Antibody Fv design against a BON domain-containing protein

Target, a BON domain-containing protein from the Terrabacteria group: MPLEDKQTRRLVEREVAKHPIDSSLMTVAVINGVAYLGGRAGPLRGALGRGVDVKRELGLIAEAVSQLRGIQDVVNDVQLGL

Starting Fv: VH: QVQLVQSGAEVKKPGSSVKVSCKASGGTYNIYAISWVRQAPGQGLEWMGWIIPILGITNYAQKFQGRVIITADESSNTAYMELNSLKSEDTAVYYCAKDVGNDEGSKIKDLNNGLEIWGQGTMVTVSS VL: DIVLTQTPLSLPVSLGDQASISCRSSQSLEDIFNNNALHWYLQKPGQSPKLLIYKASNRASGVPDRFSGSGSGTDFTLKISRVEAEDLGVYFCSQNLQVSLYTFGAGTKLELK

Co-folded model of the target and the binder:
């Protein structure tokens, strides 16, 4: 099996972190240009999470990751709720 | 066109284990998940778990957690399902199945597309 | 756990009849892409299940247009406009909304009167 692309994974992780959601339980992997987004995501606590649609944010994340250099495909397997 | 070919039928005693193989052939093995589903005689379909072979990531139905081990050997394009501590109620046909993912034009593949490609099934009989 | 309830469990028909099969979910099946993660399979005797409809309303490759799926949220329907002999068998709905965890309805047997 090819090794995980650690540099591209870091770009994906940075993209995820730009969004106002609790992504602490998300799993990110990048192998052979395929980004896997898994685990769980939910709303941030308090004012930071107020009015945020986590489902919509996850869709925006998947789209943004798909546009990153070195990404051919995105597999989205993120579950809503922490 | 990808095809899934499973190992042959098995007869097992209670308390033993079974390992069923599922070999993918006939196309690009861009596999996002392989599921295992069983069907007891005259009964409905019961999902057991899945694996994403390129990542080695697995997820198991709660009923089978602790008894099922799903693995894959990407070099041989083969997935395996091992069920331990067999009981008579584990007598069933065991299927492997995969989704096809989203349309070819989309870079985003979700795992919610259903199971389009099924293996032929492997009968496992557990009797004393 | 998401429970799928199919009705009826047995559906006797004559060839040429319309047929309608219901699947109800214990919770909404709308995914993060605003699709309903609800699928329909036909299993003919002695065969593996075959995907008919995915994401509530999309026909799988090679499925005749007499099959149609509809519904959203928690209530879904499979319709066959004119039943043919090759359509007889057991129909299952399934869902895989959360963590790619599949569950199946109990099945509806479409059989001749």
């Amino acid at each position: 099996m090819p090794l995980e692309d650690k540099q591209t994974r870091r770009l994906v992780e940075r993209e995820v972190a730009k969004h106002p959601i609790d992504s602490s339980l998300m799993t990110v992997a990048v192998i052979n240009g395929v980004a896997y987004l898994g685990g769980r995501a939910g709303p941030l606590r308090g004012a930071l999470g107020r009015g945020v649609d986590v489902k919509r944010e996850l869709g925006l994340i998947a789209e943004a990751v798909s546009q990153l250099r070195g990404i051919q495909d995105v597999v989205n397997d993120v579950q809503l709720g922490l | 066109q990808v095809q899934l070919v499973q190992s042959g039928a098995e007869v097992k005693k209670p308390g033993s284990s079974v390992k069923v193989s599922c070999k993918a052939s006939g196309g690009t093995y861009n596999i996002y998940a392989i599921s295992w589903v069983r069907q007891a005689p005259g009964q409905g379909l019961e999902w057991m778990g899945w694996i994403i072979p390129i990542l080695g990531i697995t997820n198991y139905a709660q009923k089978f957690q602790g008894r099922v081990i799903i693995t894959a050997d990407e070099s041989s394009n083969t997935a395996y399902m091992e069920l331990n501590s067999l009981k008579s109620e584990d007598t069933a046909v065991y299927y492997c199945a995969k989704d096809v993912g989203n349309d070819e034009g989309s870079k985003i593949k979700d795992l919610n597309n259903g199971l389009e490609i099924w293996g032929q099934g492997t009968m496992v009989t557990v009797s004393s | 756990d998401i429970v799928l309830t199919q009705t009826p469990l047995s559906l006797p028909v004559s060839l040429g009849d319309q047929a309608s099969i219901s699947c109800r979910s214990s919770q909404s099946l709308e995914d993060i892409f605003n699709n309903n993660a609800l699928h329909w399979y036909l299993q003919k005797p002695g065969q593996s299940p075959k995907l008919l409809i995915y994401k509530a309303s999309n026909r799988a490759s090679g499925v005749p247009d007499r099959f149609s799926g509809s519904g959203s949220g928690t209530d879904f329907t499979l319709k066959i406009s004119r039943v043919e002999a090759e359509d007889l068998g057991v129909y299952f709905c399934s869902q895989n909304l959360q963590v790619s965890l599949y569950t199946f309805g109990a099945g509806t047997k479409l059989e001749l009167k």

The site spanned the target's strands around Ile31, Tyr36 and Asp73 to Asn76, a helical face from Lys55 to Ser66, and adjoining loops. Heavy-chain CDR-H2 covered target Ile31 and Tyr36, CDR-H3 paired backbone to backbone with target Val74 and Asn76, and light-chain CDR-L1 lay against target Lys55, Leu58 and Leu80.

All structures were computed, and each outcome reflects a prediction about the interface rather than a measurement. Each round mutated the template, meaning the best design so far. Numbering is sequential along each chain.

1. In this binder, light-chain S100L reduced predicted binding. Neither serine nor leucine kept a steady target contact at this CDR-L3 position. Light-chain Phe33 lost its contact with target Asn76, so the cost may have been indirect.

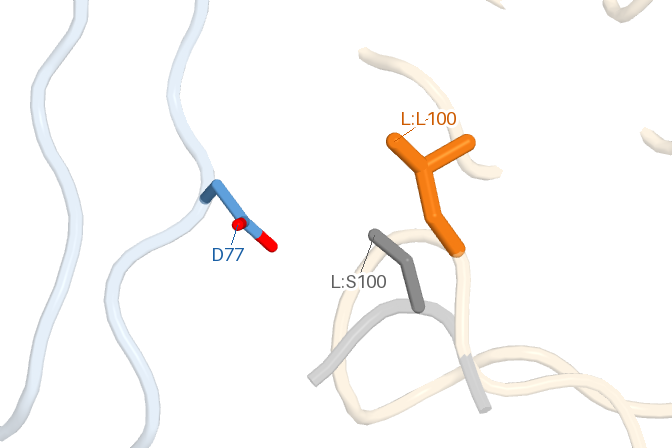
Light-chain S100L near target Asp77, with the old side chain gray, the new one orange and the target blue. The close-ups each come from a single predicted structure, whose polar contacts are dashed; only those that persist from model to model count as bonds in the text.

2. The heavy-chain L55R variant, modelled with the target, was seemingly a far weaker binder. The CDR-H2 leucine had rested on target Ile31 and Tyr36, and with arginine the complex could not be placed reliably. This hydrophobic patch probably accommodated a charge poorly.

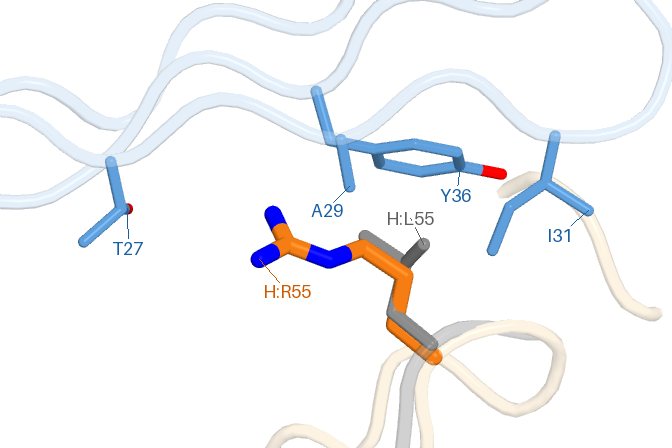
Heavy-chain L55R with target Thr27, Ala29, Ile31 and Tyr36.

3. As a result of heavy-chain Y32I, predicted affinity decreased. The CDR-H1 tyrosine had lain against target Val75, which the shorter isoleucine only grazed, suggesting that the ring's reach mattered. Light-chain Phe33 also came away from target Asn76.

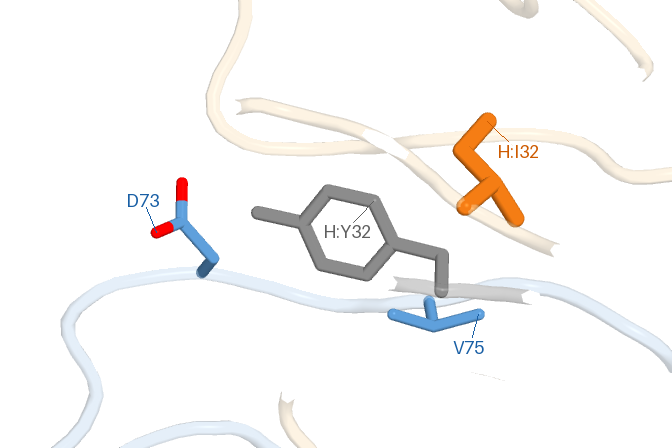
Heavy-chain Y32I with target Asp73 and Val75.

4. The binder with heavy-chain I108A was a much weaker predicted hit than the template. The CDR-H3 isoleucine had leaned on Ala62 and Glu63 of the target helix. Alanine gave no dependable binding geometry, plausibly because a lone methyl group could not cover that surface.

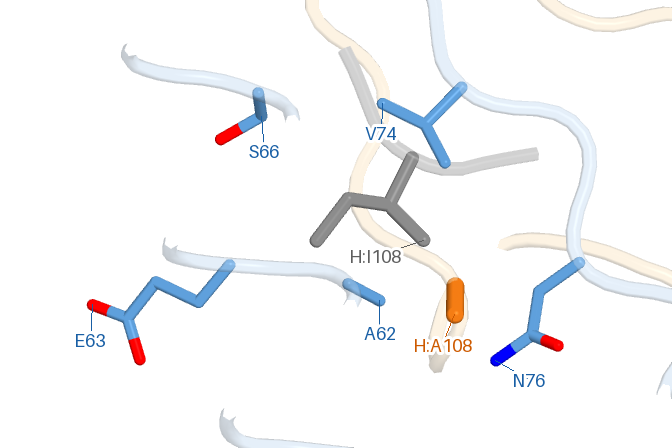
Heavy-chain I108A, laid onto the earlier pose, with target Ala62, Glu63 and Ser66.

5. The binder with heavy-chain L55M roughly matched the template in predicted binding and was not adopted. Methionine kept the contacts with target Ile31 and Tyr36 and reached target Ala29 and Val34. Heavy-chain Ile54 also gained contacts, while light-chain Ile32 left target Lys55. The patch apparently accepted another hydrophobic residue, although wider contact brought no clear benefit.

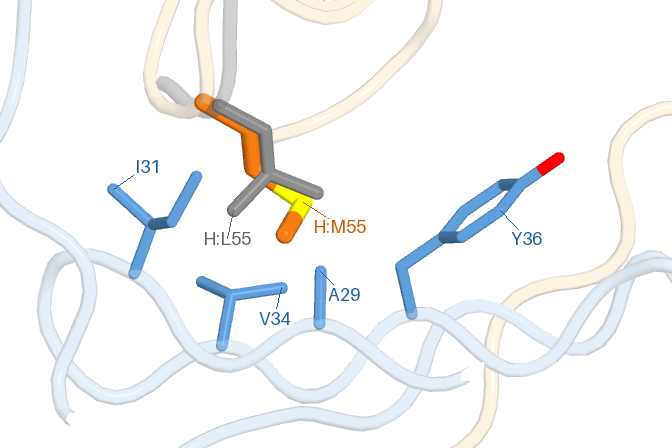
Heavy-chain L55M, with the old binder laid onto the new pose, beside target Ala29, Ile31, Val34 and Tyr36.

6. In this binder, heavy-chain W50Y left predicted binding about the same, and the template kept tryptophan. Either aromatic residue at this CDR-H2 position merely brushed target Asp77. A new contact between light-chain Gln98 and target Gln79 made no evident difference.

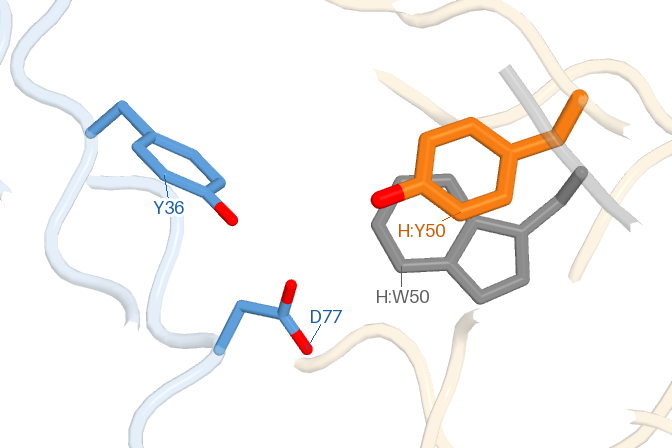
Heavy-chain W50Y with target Tyr36 and Asp77.

7. The variant with heavy-chain L55N and light-chain I32L and F33L was modelled as a far weaker binder. The original residues had touched both the target's Ile31 and Tyr36 patch and its surface around Leu58 and Asn76; the variant had no reliable placement. Polar asparagine on the hydrophobic patch was a plausible cause, but no mutation was isolated.

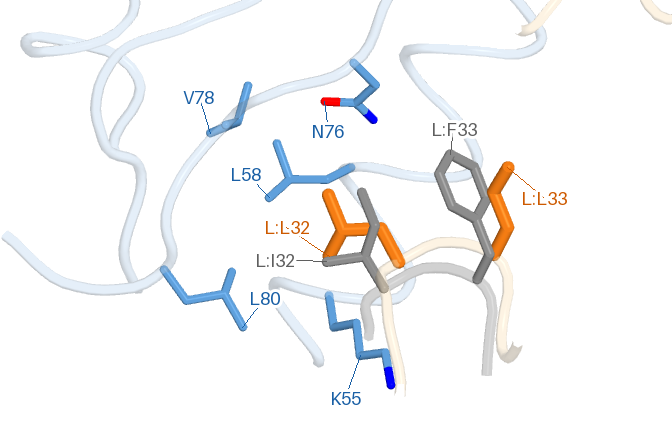
Light-chain I32L and F33L with target Lys55, Leu58, Asn76 and Leu80.

8. As a result of heavy-chain S106V, computed affinity fell sharply. The serine had only skimmed target Asp73, so its contacts did not explain why the complex became uncertain. A branched side chain may have disturbed the adjoining CDR-H3 stretch that paired with the target strand.

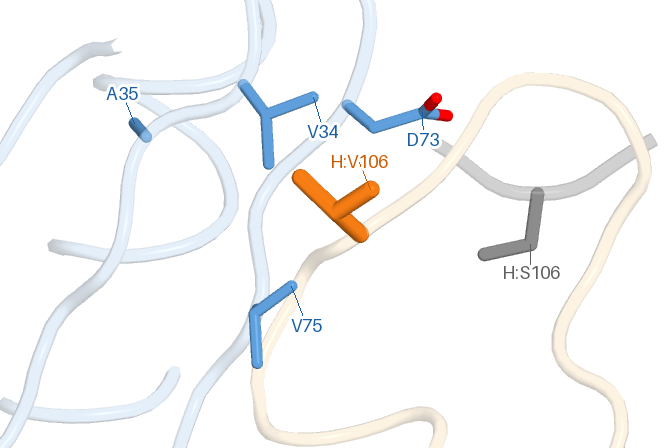
Heavy-chain S106V, laid onto the earlier pose, with target Val34, Asp73 and Val75.

9. The binder with heavy-chain S106G and K109R and light-chain I32L was a weaker predicted hit than the template. Arginine preserved the salt bridge to target Asp73 and the backbone bond to target Val74, but not the one to target Asn76. Glycine made no steady contact, and leucine kept isoleucine's partners. Reduced strand pairing may have contributed, though contacts also changed elsewhere.

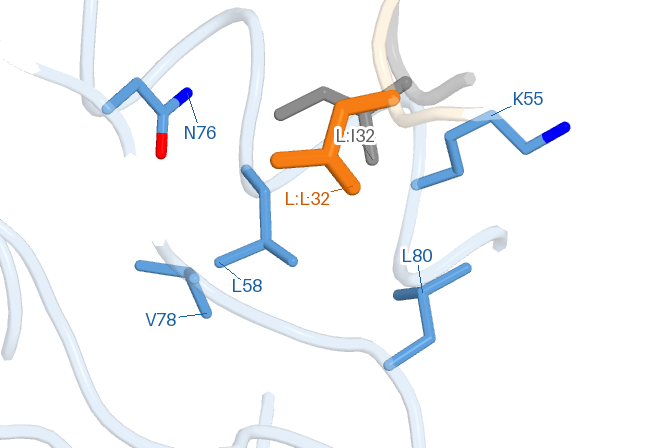
Light-chain I32L with target Lys55, Leu58 and Leu80.

10. The binder with heavy-chain I31V was predicted to outbind the template and replaced it. The CDR-H1 isoleucine had lacked a steady partner, whereas valine settled against target Asp73. The smaller side chain perhaps fitted more closely, outweighing the lost contact between heavy-chain Ile52 and target Tyr36.

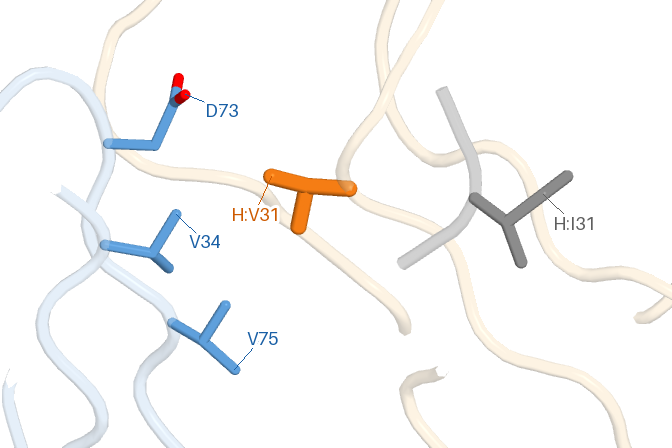
Heavy-chain I31V, with the old binder laid onto the new pose, beside target Val34, Asp73 and Val75.

11. In this binder, light-chain Q98R greatly reduced predicted binding. In the new template, this CDR-L3 glutamine had hydrogen-bonded to target Gln79. Arginine still touched that residue but lost the bond, suggesting that a neutral amide suited it better. Light-chain Ile32 also left target Leu58.

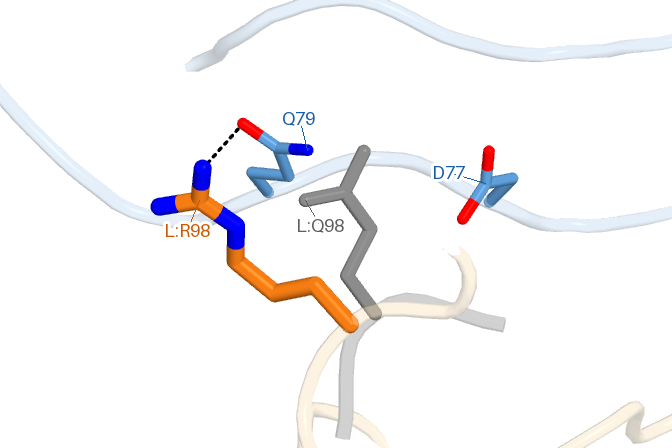
Light-chain Q98R with target Asp77 and Gln79.

12. The variant with heavy-chain L55Q and L111Y and light-chain V99G was, as modelled, a much weaker binder. The leucines had covered the target's hydrophobic patch and Val75, respectively, and the valine had met target Asp77. No trustworthy complex emerged. Added polarity or bulk on the target strands could have been responsible, but this round could not separate the mutations.

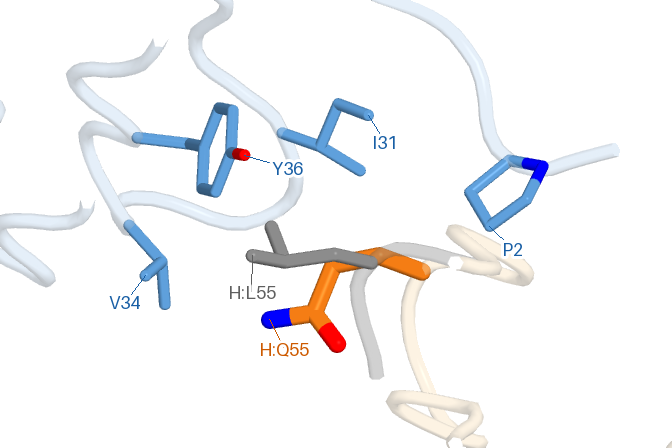
Heavy-chain L55Q, laid onto the earlier pose, with target Ile31, Val34 and Tyr36.

13. As a result of light-chain E30Y, F33L and S100A, predicted affinity dropped steeply. Tyrosine gave up glutamate's salt bridge to target Lys55, and alanine lost the hydrogen bonds that serine made to target Asp77 in this template. Leucine, like phenylalanine, hardly reached the target. The polar losses were the likelier causes, though neither was tested alone.

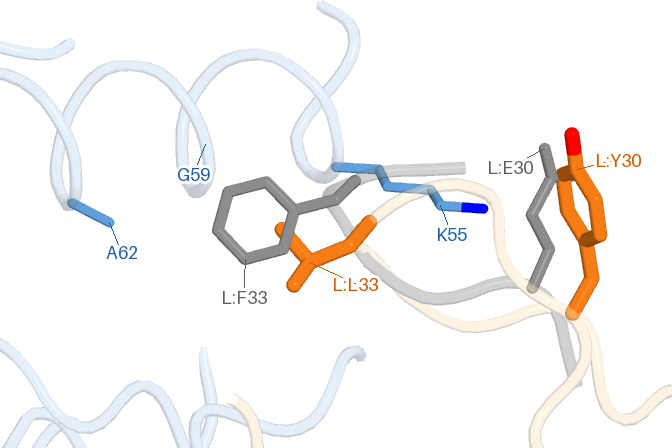
Light-chain E30Y and F33L with target Lys55, Gly59 and Ala62.

14. The binder with heavy-chain I57Y and light-chain F33M and L101K was a weaker computed hit than the template. Tyrosine retained isoleucine's contact with target Tyr36, and neither new light-chain residue engaged the target steadily. Light-chain Asn34 lost its hydrogen bond to target Lys55, which may have accounted for part of the decline.

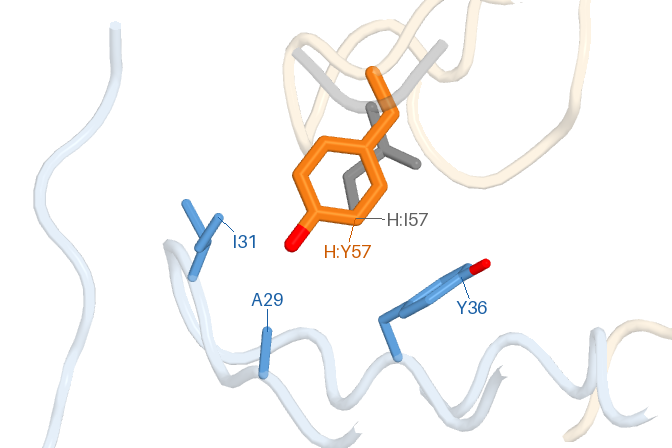
Heavy-chain I57Y with target Ala29, Ile31 and Tyr36.

15. The binder with light-chain V99G outbound the template in the prediction and was carried forward. Valine had touched target Asp77 and made a backbone hydrogen bond to it, while glycine scarcely reached it, so contacts did not explain the gain. Glycine may have relaxed CDR-L3. The result also pointed toward the heavy-chain mutations as the trouble in round 12.

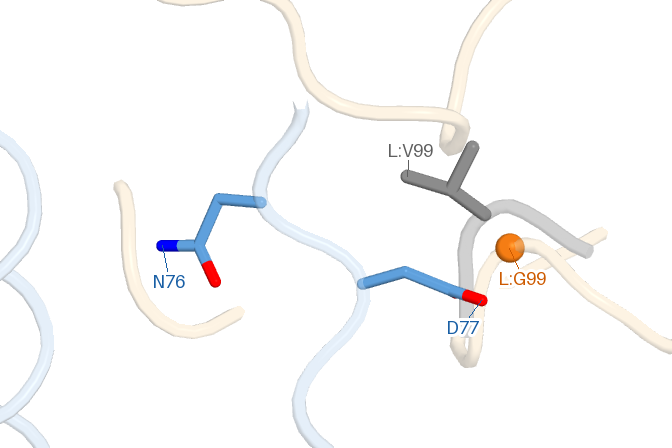
Light-chain V99G with target Asn76 and Asp77.

16. In this binder, heavy-chain Y29R, N30G and L55I together boosted predicted binding, and all entered the template. Neither CDR-H1 position had a steady target contact before or after. Isoleucine covered target Ile31, Val34 and Tyr36 as leucine had. Heavy-chain Trp50 gained contact with target Tyr36, and light-chain Gln98 stopped resting on target Gln79. CDR-H2 may have seated better, but no single mutation could be credited.

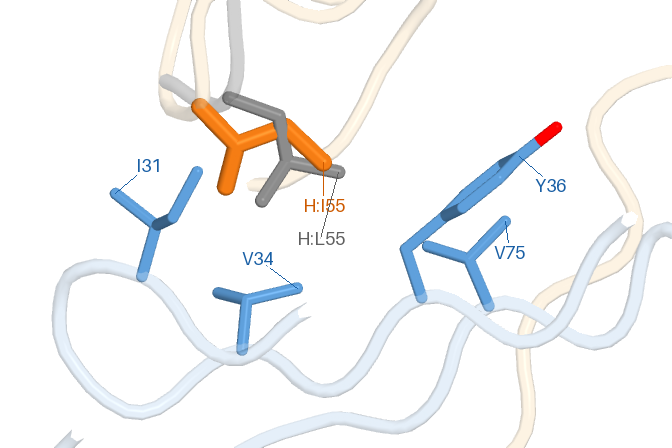
Heavy-chain L55I with target Ile31, Val34, Tyr36 and Val75.

17. The heavy-chain K107S variant, modelled in complex, appeared to be a far weaker binder. The CDR-H3 lysine had lain along target Ser66 and Gln72 and hydrogen-bonded to the backbone of target Ser66 and Ile71. Serine kept only the backbone pairing with target Val74. The Fv shifted and lost light-chain contacts with target Lys55 and Leu80, suggesting that the long side chain had anchored it.

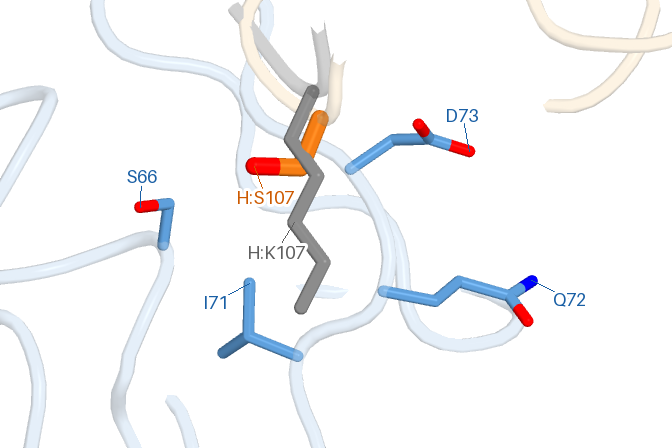
Heavy-chain K107S with target Ser66, Ile71, Gln72 and Asp73.

18. As a result of heavy-chain I108H, predicted affinity decreased. Histidine stayed on target Ala62 but exchanged target Glu63 for Val74. Among other rearrangements, heavy-chain Trp50 left target Tyr36. A flat, polar ring probably fitted the helix less well than a bulky aliphatic group.

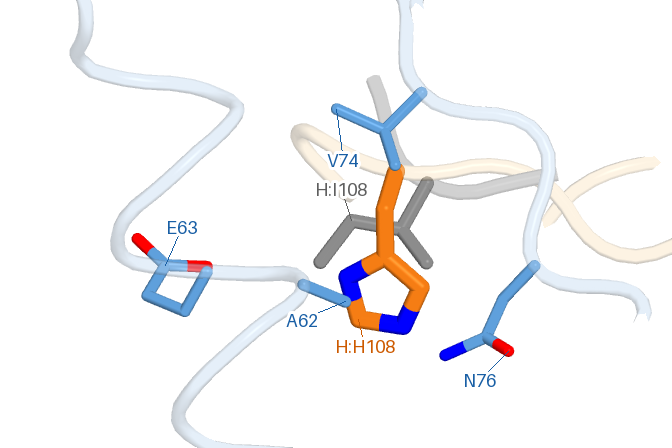
Heavy-chain I108H with target Ala62, Glu63, Val74 and Asn76.

The best design came from round 16 and was predicted to bind far better than the start. It carried heavy-chain Y29R, N30G, I31V and L55I and light-chain V99G.

Final Fv: VH: QVQLVQSGAEVKKPGSSVKVSCKASGGTRGVYAISWVRQAPGQGLEWMGWIIPIIGITNYAQKFQGRVIITADESSNTAYMELNSLKSEDTAVYYCAKDVGNDEGSKIKDLNNGLEIWGQGTMVTVSS VL: DIVLTQTPLSLPVSLGDQASISCRSSQSLEDIFNNNALHWYLQKPGQSPKLLIYKASNRASGVPDRFSGSGSGTDFTLKISRVEAEDLGVYFCSQNLQGSLYTFGAGTKLELK

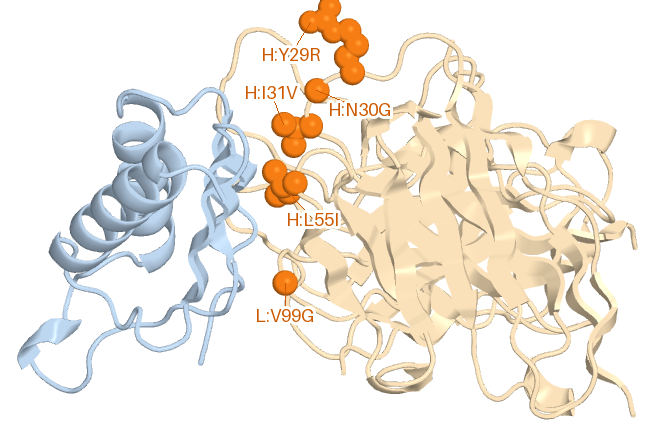
The final complex, with the target pale blue, the binder pale orange and the side chains that differ from the start as orange spheres.

The predictions favored a CDR-H3 paired with the target strand at Val74 and Asn76. Within that loop, they favored heavy-chain Lys107 reaching the target backbone at Ser66 and Ile71, aliphatic heavy-chain Ile108 on the helix, and heavy-chain Lys109 opposite target Asp73. The target's Ile31, Val34 and Tyr36 patch suited a hydrophobic residue at heavy-chain 55, while target Asp73 and Val75 suited heavy-chain Val31 and aromatic Tyr32. On the light chain, the preferred design had acidic Glu30 and polar Asn34 facing target Lys55, with neutral Gln98 and flexible Gly99 near target Asp77.

The predictions disfavored charge, and probably polarity, at heavy-chain 55, along with isoleucine at heavy-chain 32, valine at 106, a short side chain at 107, and alanine or histidine at 108. On the light chain, they argued against arginine at 98 and leucine at 100.